The starting design was an 87-residue helical minibinder directed against a bacterial transcriptional regulator of the MarR family.

Target sequence: MGKATTQATTFSELILEIFRLNRLLLDAGDEITEPVGLSSARWQVLGVVEHGPVPAANIARIMGLTRQAVQRTADSLEADGLIAFRPNPHHRRAQLLTLTPEGRVALDYVQERHAEWADRLSEGYAPDALTSALAVLRRMRDDLDPGGFAPEEDENNEAQPS

Starting design: MSKEEVRRELRRGAEELFRAMEEAGYGELSRRMAKGDLAMLLRAVDRARSPEEIEEAIEKFERDIEKVLRAQEYVRRLRSGARRRRR

Predicted starting complex, target first:
Amino acid sequence: MGKATTQATTFSELILEIFRLNRLLLDAGDEITEPVGLSSARWQVLGVVEHGPVPAANIARIMGLTRQAVQRTADSLEADGLIAFRPNPHHRRAQLLTLTPEGRVALDYVQERHAEWADRLSEGYAPDALTSALAVLRRMRDDLDPGGFAPEEDENNEAQPS
Amino acid sequence: MSKEEVRRELRRGAEELFRAMEEAGYGELSRRMAKGDLAMLLRAVDRARSPEEIEEAIEKFERDIEKVLRAQEYVRRLRSGARRRRR
Repeated sequence: MGKATTQATTFSELILEIFRLNRLLLDAGDEITEPVGLSSARWQVLGVVEHGPVPAANIARIMGLTRQAVQRTADSLEADGLIAFRPNPHHRRAQLLTLTPEGRVALDYVQERHAEWADRLSEGYAPDALTSALAVLRRMRDDLDPGGFAPEEDENNEAQPS
Repeated sequence: MSKEEVRRELRRGAEELFRAMEEAGYGELSRRMAKGDLAMLLRAVDRARSPEEIEEAIEKFERDIEKVLRAQEYVRRLRSGARRRRR
């Protein structure tokens, strides 16, 4: 039986690091959002809504969550005044989530704290190293999930070559 | 001045600020943001290895508080405009 190639071994090690990093990144996100009472989930929903009015179903596809889980998060954000629901002129029954002025302020606060955190943690890297790593991760995502969690229609209305 | 004394003085000053914000009618979001800024300041003081780093942390805290105050004014102005349109 052939051994895995050196590149295949490195790829497998990278995958294991990604699993480990996912937990650590979620924990760091929760620390960044705690002062304003946001979770990583609430922050991610606001981040999607920031790009424009969007139905909860689209957010669920983007985040890989059920519509019920996203709806509960959206209801909580609306109760806190960070989003509002608007009628969807193109769909009779689907409401659009929109960012309120308070939601904008909360999102800007956590994004600034995230930028400060990222600046601290990125100080030791050459700029090309991070850019190369990003390209590799994006290719892995595209290879593994060509029709995956991101809605093709909402994220990009153009044909997606592979 | 020891780090413990610095932290105590900073916490006392910030608590006076938080009371003033509440009395002035600042909303819950603005007060939570200011408390988060204090937590960041206290962590930066704990990490500091020089008085210069403490001074930098305090200056950052002051800038961050100014942003919180401006954010509240932004929200207040938008809500004033919305109430006028609802008439």

The binder lay against the target with its second and third helices. Its L29, R32, M33, A71, V75 and L78 covered a largely nonpolar patch around the target's V36, P101, V105, A106 and Y109, and its D37 hydrogen-bonded to Y109. Its K60, K67 and R79 formed salt bridges with the target's E116, E112 and E102, respectively. All structures and outcomes described here were computed, and remain plausible but untested predictions.

## Candidate 1: Y74R

Y74R, in the binder's third helix, was predicted to be helpful and became the running best. The tyrosine had grazed the target's P101 and V105, and the arginine only brushed D108, which explained little. The benefit may have arisen elsewhere: binder L29 reached the target's V36, binder R32 moved onto P35 and hydrogen-bonded to its backbone, and binder D64 no longer sat near the like-charged E112.

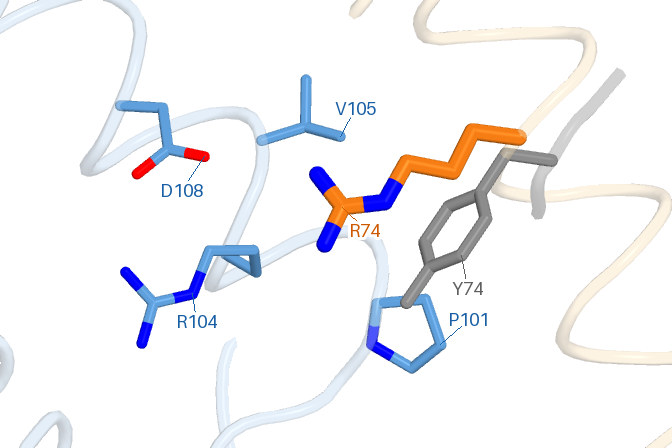
Y74R beside the target's P101, R104, V105 and D108, with the old side chain in gray, the new in orange and target residues in blue. Only one of the repeated predictions is pictured each time, with dashes for its possible hydrogen bonds; the discussion ignores those that don't recur across predictions.

## Candidate 2: R32V

R32V, in the second helix, was predicted to be very harmful. The arginine had rested on the target's P35 and hydrogen-bonded to the backbone of E34 and P35. Valine is short and has no side-chain hydrogen-bond donor, which may explain why the binder could no longer be placed reliably.

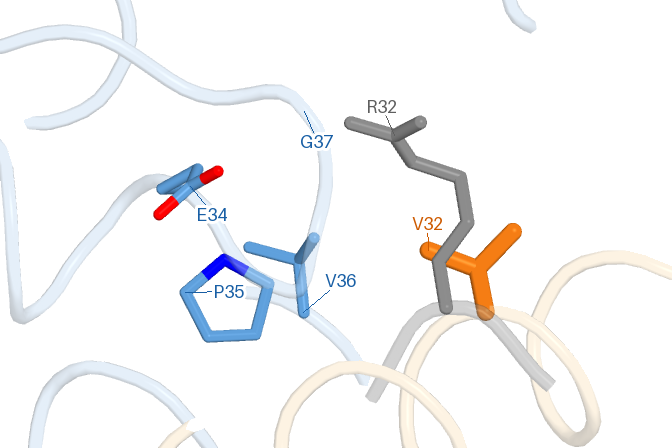
R32V near the target's E34, P35 and V36.

## Candidate 3: L29G+R43K+A71N+R79F

The prediction for L29G+R43K+A71N+R79F was strongly harmful, with no dependable binding arrangement. Binder L29 had lain against the target's V36, E102 and A106, and A71 against V105, while R43 and R79 had paired with the target's E31 and E102. Nonpolar packing and charge pairing were disturbed together, so no single change could be blamed.

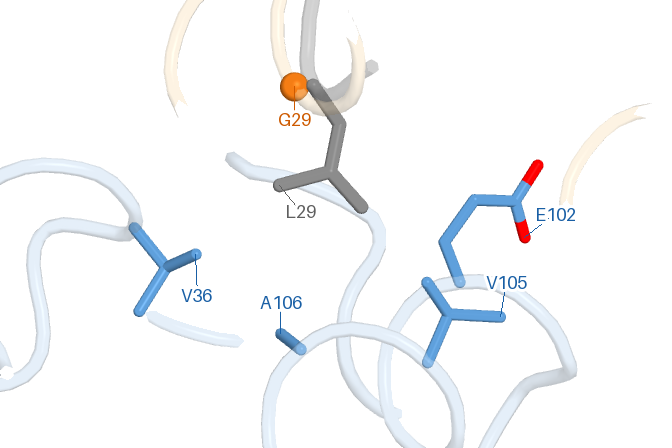
L29G, overlaid on the earlier pose, with the target's V36, E102, V105 and A106.

## Candidate 4: R43Y

On its own, R43Y was predicted to be very harmful. This second-helix arginine had leaned on the target's E31 and formed a salt bridge with it. A neutral, rigid tyrosine cannot supply that charge, a possible reason why the modelled complex became uncertain.

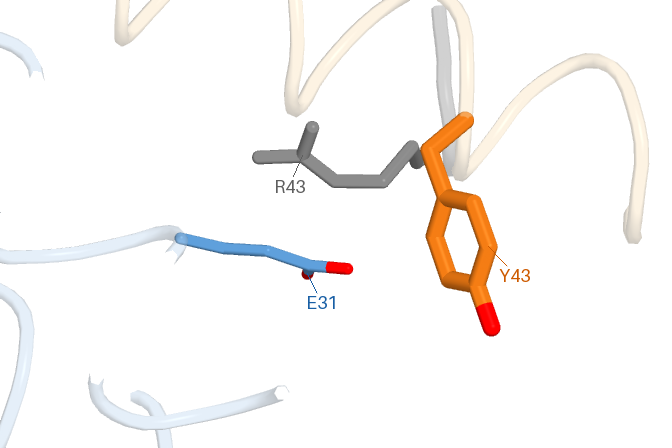
R43Y, overlaid on the earlier pose, with the target's E31.

## Candidate 5: M40S

M40S, also in the second helix, was predicted to be harmless but brought no gain, and candidate 1 remained the running best. The methionine had touched the target's I32 and R113, whereas serine made no lasting contact, and binder D37 stopped resting on Y109. This packing appeared dispensable.

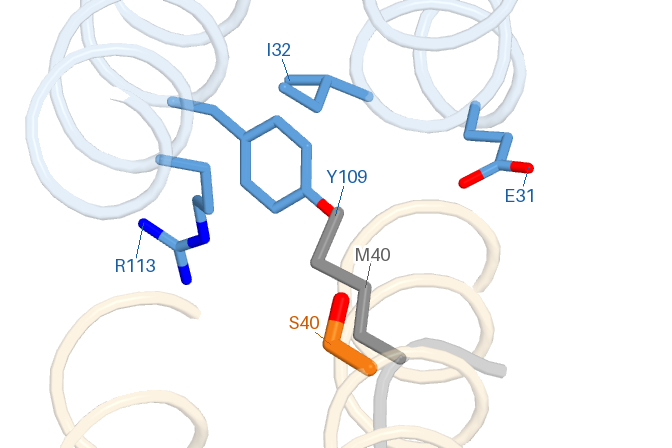
M40S with the target's E31, I32, Y109 and R113.

## Candidate 6: K35R+R74Y+L78A+R79Y

Together, K35R+R74Y+L78A+R79Y were predicted to be helpful, and all were carried into the new running best. The restored Y74 now lay across the target's P101, R104 and V105, and the smaller A78 still met P101. Binder Y79 exchanged the salt bridge to E102 for a hydrogen bond and packed against both P101 and E102, while binder position 35 stayed off the interface.

Binder L29 also gained the target's V105, although M33 and D37 lost some contact with Y109, and M40 left I32. Shrinking residue 78 may have let the flanking rings settle around the target's proline, but no change was tested alone.

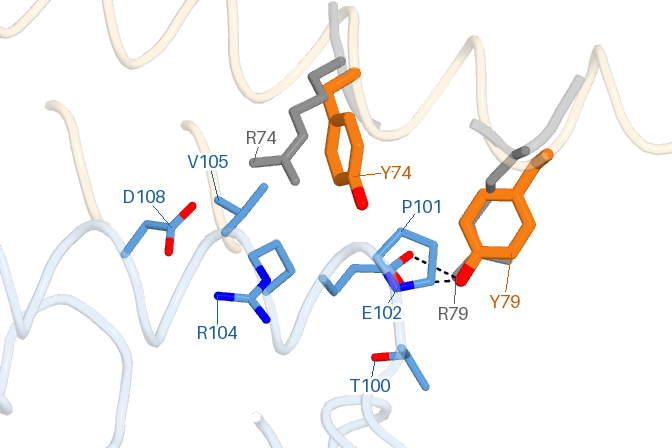
R79Y and R74Y around the target's P101, E102, R104 and V105.

## Candidate 7: Q72D+Y74R+Y79R

Q72D+Y74R+Y79R was predicted to be harmful and was not kept. Binder R74 made no sustained contact, and R79 recovered the salt bridge to the target's E102 but gave up the tyrosine's packing around P101. The loss of aromatic coverage was a plausible cause, although Q72D, away from the interface, could also have contributed.

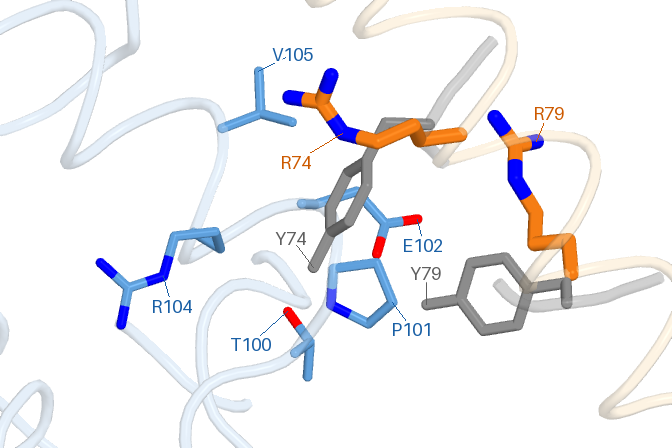
Y79R and Y74R around the target's P101, E102, R104 and V105.

## Candidate 8: L29F

L29F proved very harmful in the prediction. In the second helix, the leucine had nestled among the target's V36, E102, V105 and A106. Phenylalanine lost V36 while keeping the others, and the binder shifted on the target. The site therefore seemed to select for leucine's shape as well as its hydrophobicity.

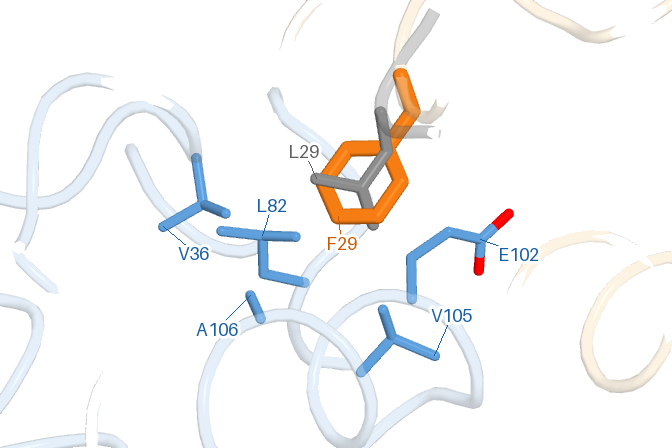
L29F among the target's V36, L82, E102, V105 and A106.

## Candidate 9: R32W

A strongly harmful effect was predicted for R32W, which left the binder's placement unresolved. The arginine had lain along the target's P35 and hydrogen-bonded to its backbone. Since both small valine and bulky tryptophan fared badly, the position probably needed a flexible side chain with a hydrogen-bonding tip.

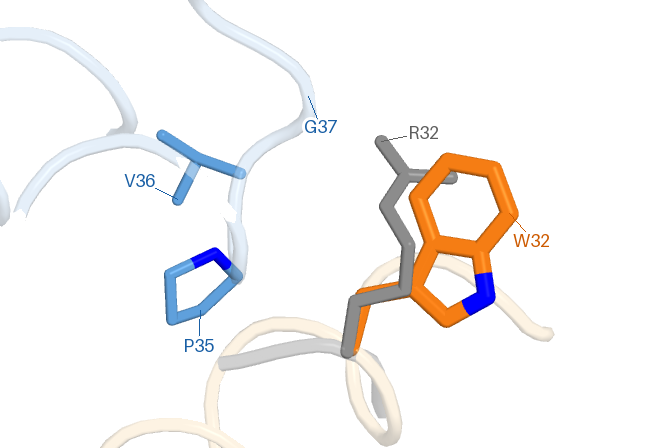
R32W, overlaid on the earlier pose, with the target's P35, V36 and G37.

## Candidate 10: L29I+R32M+D64Q

L29I+R32M+D64Q was predicted to be very harmful, and no convincing complex emerged. Isoleucine moved the branch point of the side chain facing the target's V36, and methionine could not replace the hydrogen bond to P35. Glutamine removed binder D64's salt bridge with the target's R113, along with its likely repulsion from E116. These effects could not be separated.

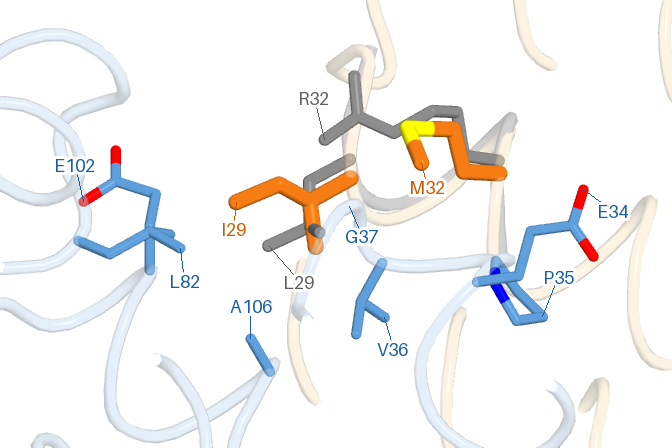
L29I and R32M, overlaid on the earlier pose, with the target's P35, V36, E102 and A106.

## Candidate 11: L29H+R43N+Y74F+A78S

The combination L29H+R43N+Y74F+A78S was predicted to be severely harmful, leaving the docking uncertain. Histidine and serine brought polar groups to positions facing the target's V36 and P101, where burying them could be costly. Y74F kept the ring that had covered P101 and V105, and binder R43 had only skimmed the target's E31 in the running best. L29H was a reasonable but unproven suspect.

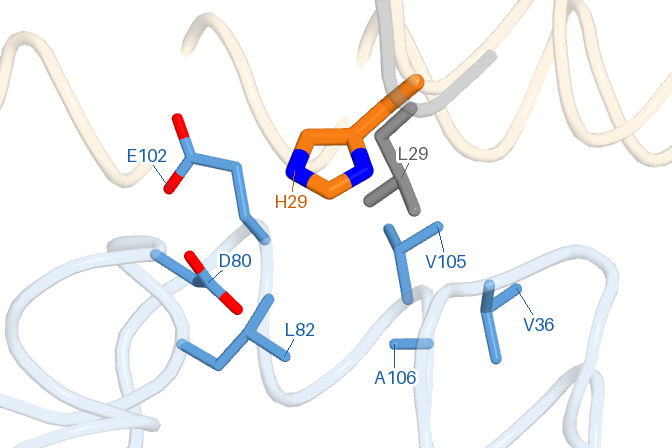
L29H, overlaid on the earlier pose, with the target's V36, E102, V105 and A106.

## Candidate 12: L29P+D37E+M40R+D64N

For L29P+D37E+M40R+D64N, the predicted effect was very harmful, and no trustworthy pose was found. Proline removed the leucine's packing and may have distorted the second helix. The other changes surrounded the target's R113, lengthening one acidic partner (D37), neutralizing the other (D64) and replacing the adjacent M40 with a like charge. Any of these could have contributed.

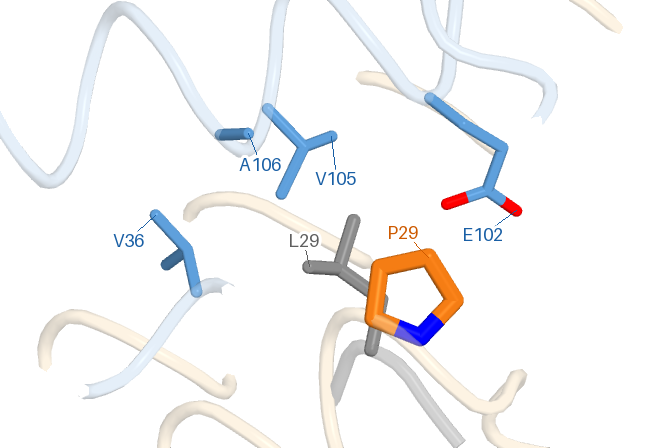
L29P among the target's V36, E102, V105 and A106.

## Candidate 13: D37Q+D64H+A71R

D37Q+D64H+A71R was predicted to be highly harmful, with the binder's position poorly defined. Both aspartates that had paired with the target's R113 were gone, and a long, charged arginine replaced the alanine against the target's V105. Lost charge pairing, crowding or both may have been responsible.

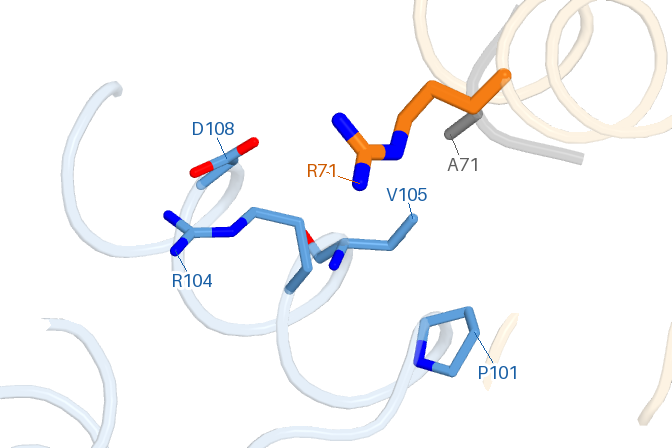
A71R, overlaid on the earlier pose, with the target's P101, R104, V105 and D108.

## Candidate 14: G27S+L38F+M40S

G27S+L38F+M40S was predicted to be helpful and replaced candidate 6 as the running best. Binder positions 27, in a loop, and 38, in the second helix, had no persistent target contact before or after, and S40 gave up the methionine's contact with R113. However, binder D37 settled against the target's Y109, and R43 against E31. Because M40S alone had been neutral in an earlier design, the other changes may have helped by adjusting how the helix sat, though none was isolated here.

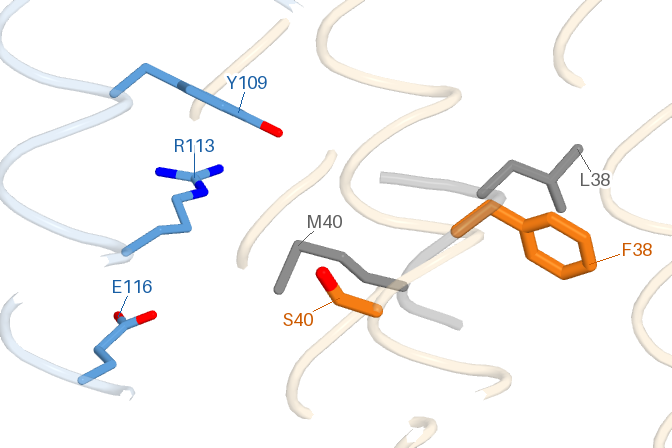
M40S and L38F, shown with the target's Y109, R113 and E116.

## Candidate 15: D37N+V68A+A78V

D37N+V68A+A78V was predicted to be very harmful. Binder D37 had hydrogen-bonded to the target's Y109 and formed a salt bridge with R113, whereas the neutral asparagine only grazed them. V68A removed a faint contact with R113, and V78 still met P101. Binder R43 also lost the target's E31, and D64 approached the like-charged E112. The missing charge at 37 was a likely cause, although the accompanying changes left this uncertain.

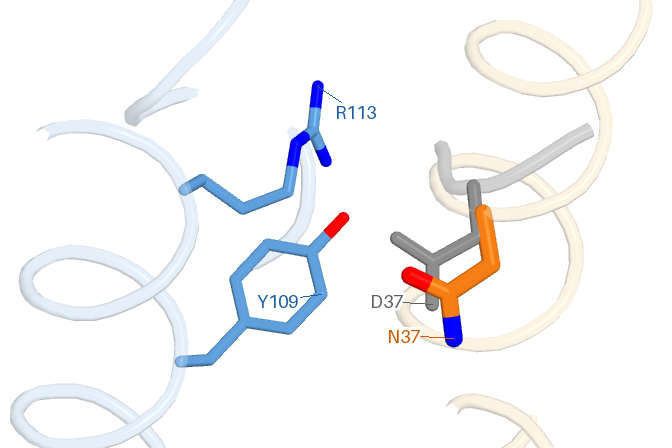
D37N beside the target's Y109 and R113.

## Candidate 16: A71V

Though chemically modest, A71V in the third helix was predicted to be very harmful. Valine still touched the target's V105, but binder K67 lost its packing against E112, Y74 left R104, and K60 came near the like-charged R113. The extra bulk probably nudged the helix out of its close fit.

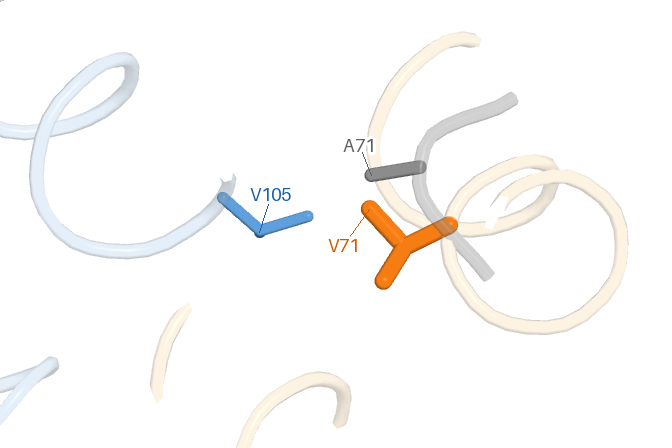
A71V against the target's V105.

## Candidate 17: Y74Q

Y74Q was predicted to be harmless, with no real advantage, and was not adopted. The tyrosine had covered the target's P101, R104 and V105, while glutamine merely brushed R104. The ring thus appeared less important than its contacts suggested, which also cautioned against crediting it for candidate 6.

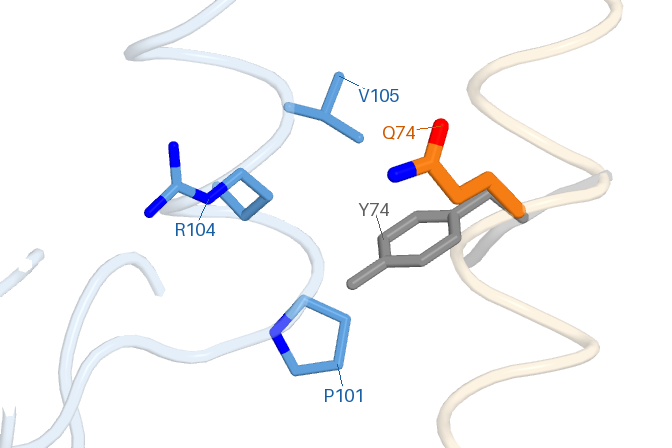
Y74Q with the target's P101, R104 and V105.

## The final design and the target's preferences

Candidate 14 was the best design overall, predicted to be far better than the start and to form a well-defined interface. Its net changes were G27S+K35R+L38F+M40S+L78A+R79Y, with position 74 back at tyrosine.

Final design: MSKEEVRRELRRGAEELFRAMEEAGYSELSRRMARGDFASLLRAVDRARSPEEIEEAIEKFERDIEKVLRAQEYVRRAYSGARRRRR

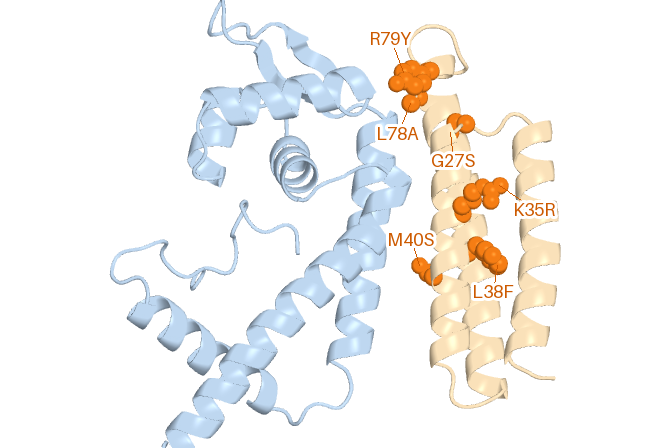
The final complex, with the target in pale blue, the binder in pale orange and side chains differing from the start as orange spheres.

The predictions favored a closely fitted nonpolar core: leucine at binder position 29 against the target's V36, and alanine at 71 against V105, with M33 and V75 present throughout but untested. Around the target's P101 and E102 they favored A78 with Y79, though only on the evidence of combined changes.

At the polar rim, they favored arginine at binder position 32 for the backbone of the target's E34 and P35, and arginine at 43 for E31. Aspartates at 37 and 64 suited the target's R113, with D37 also reaching Y109, although neither was changed alone. Binder K60 and K67 matched E116 and E112 but were never varied. Positions 40 and 74 tolerated polar replacements. The predictions argued against reshaping L29, enlarging A71, replacing R32 or R43 with uncharged side chains and, more tentatively, removing the negative charge facing the target's R113.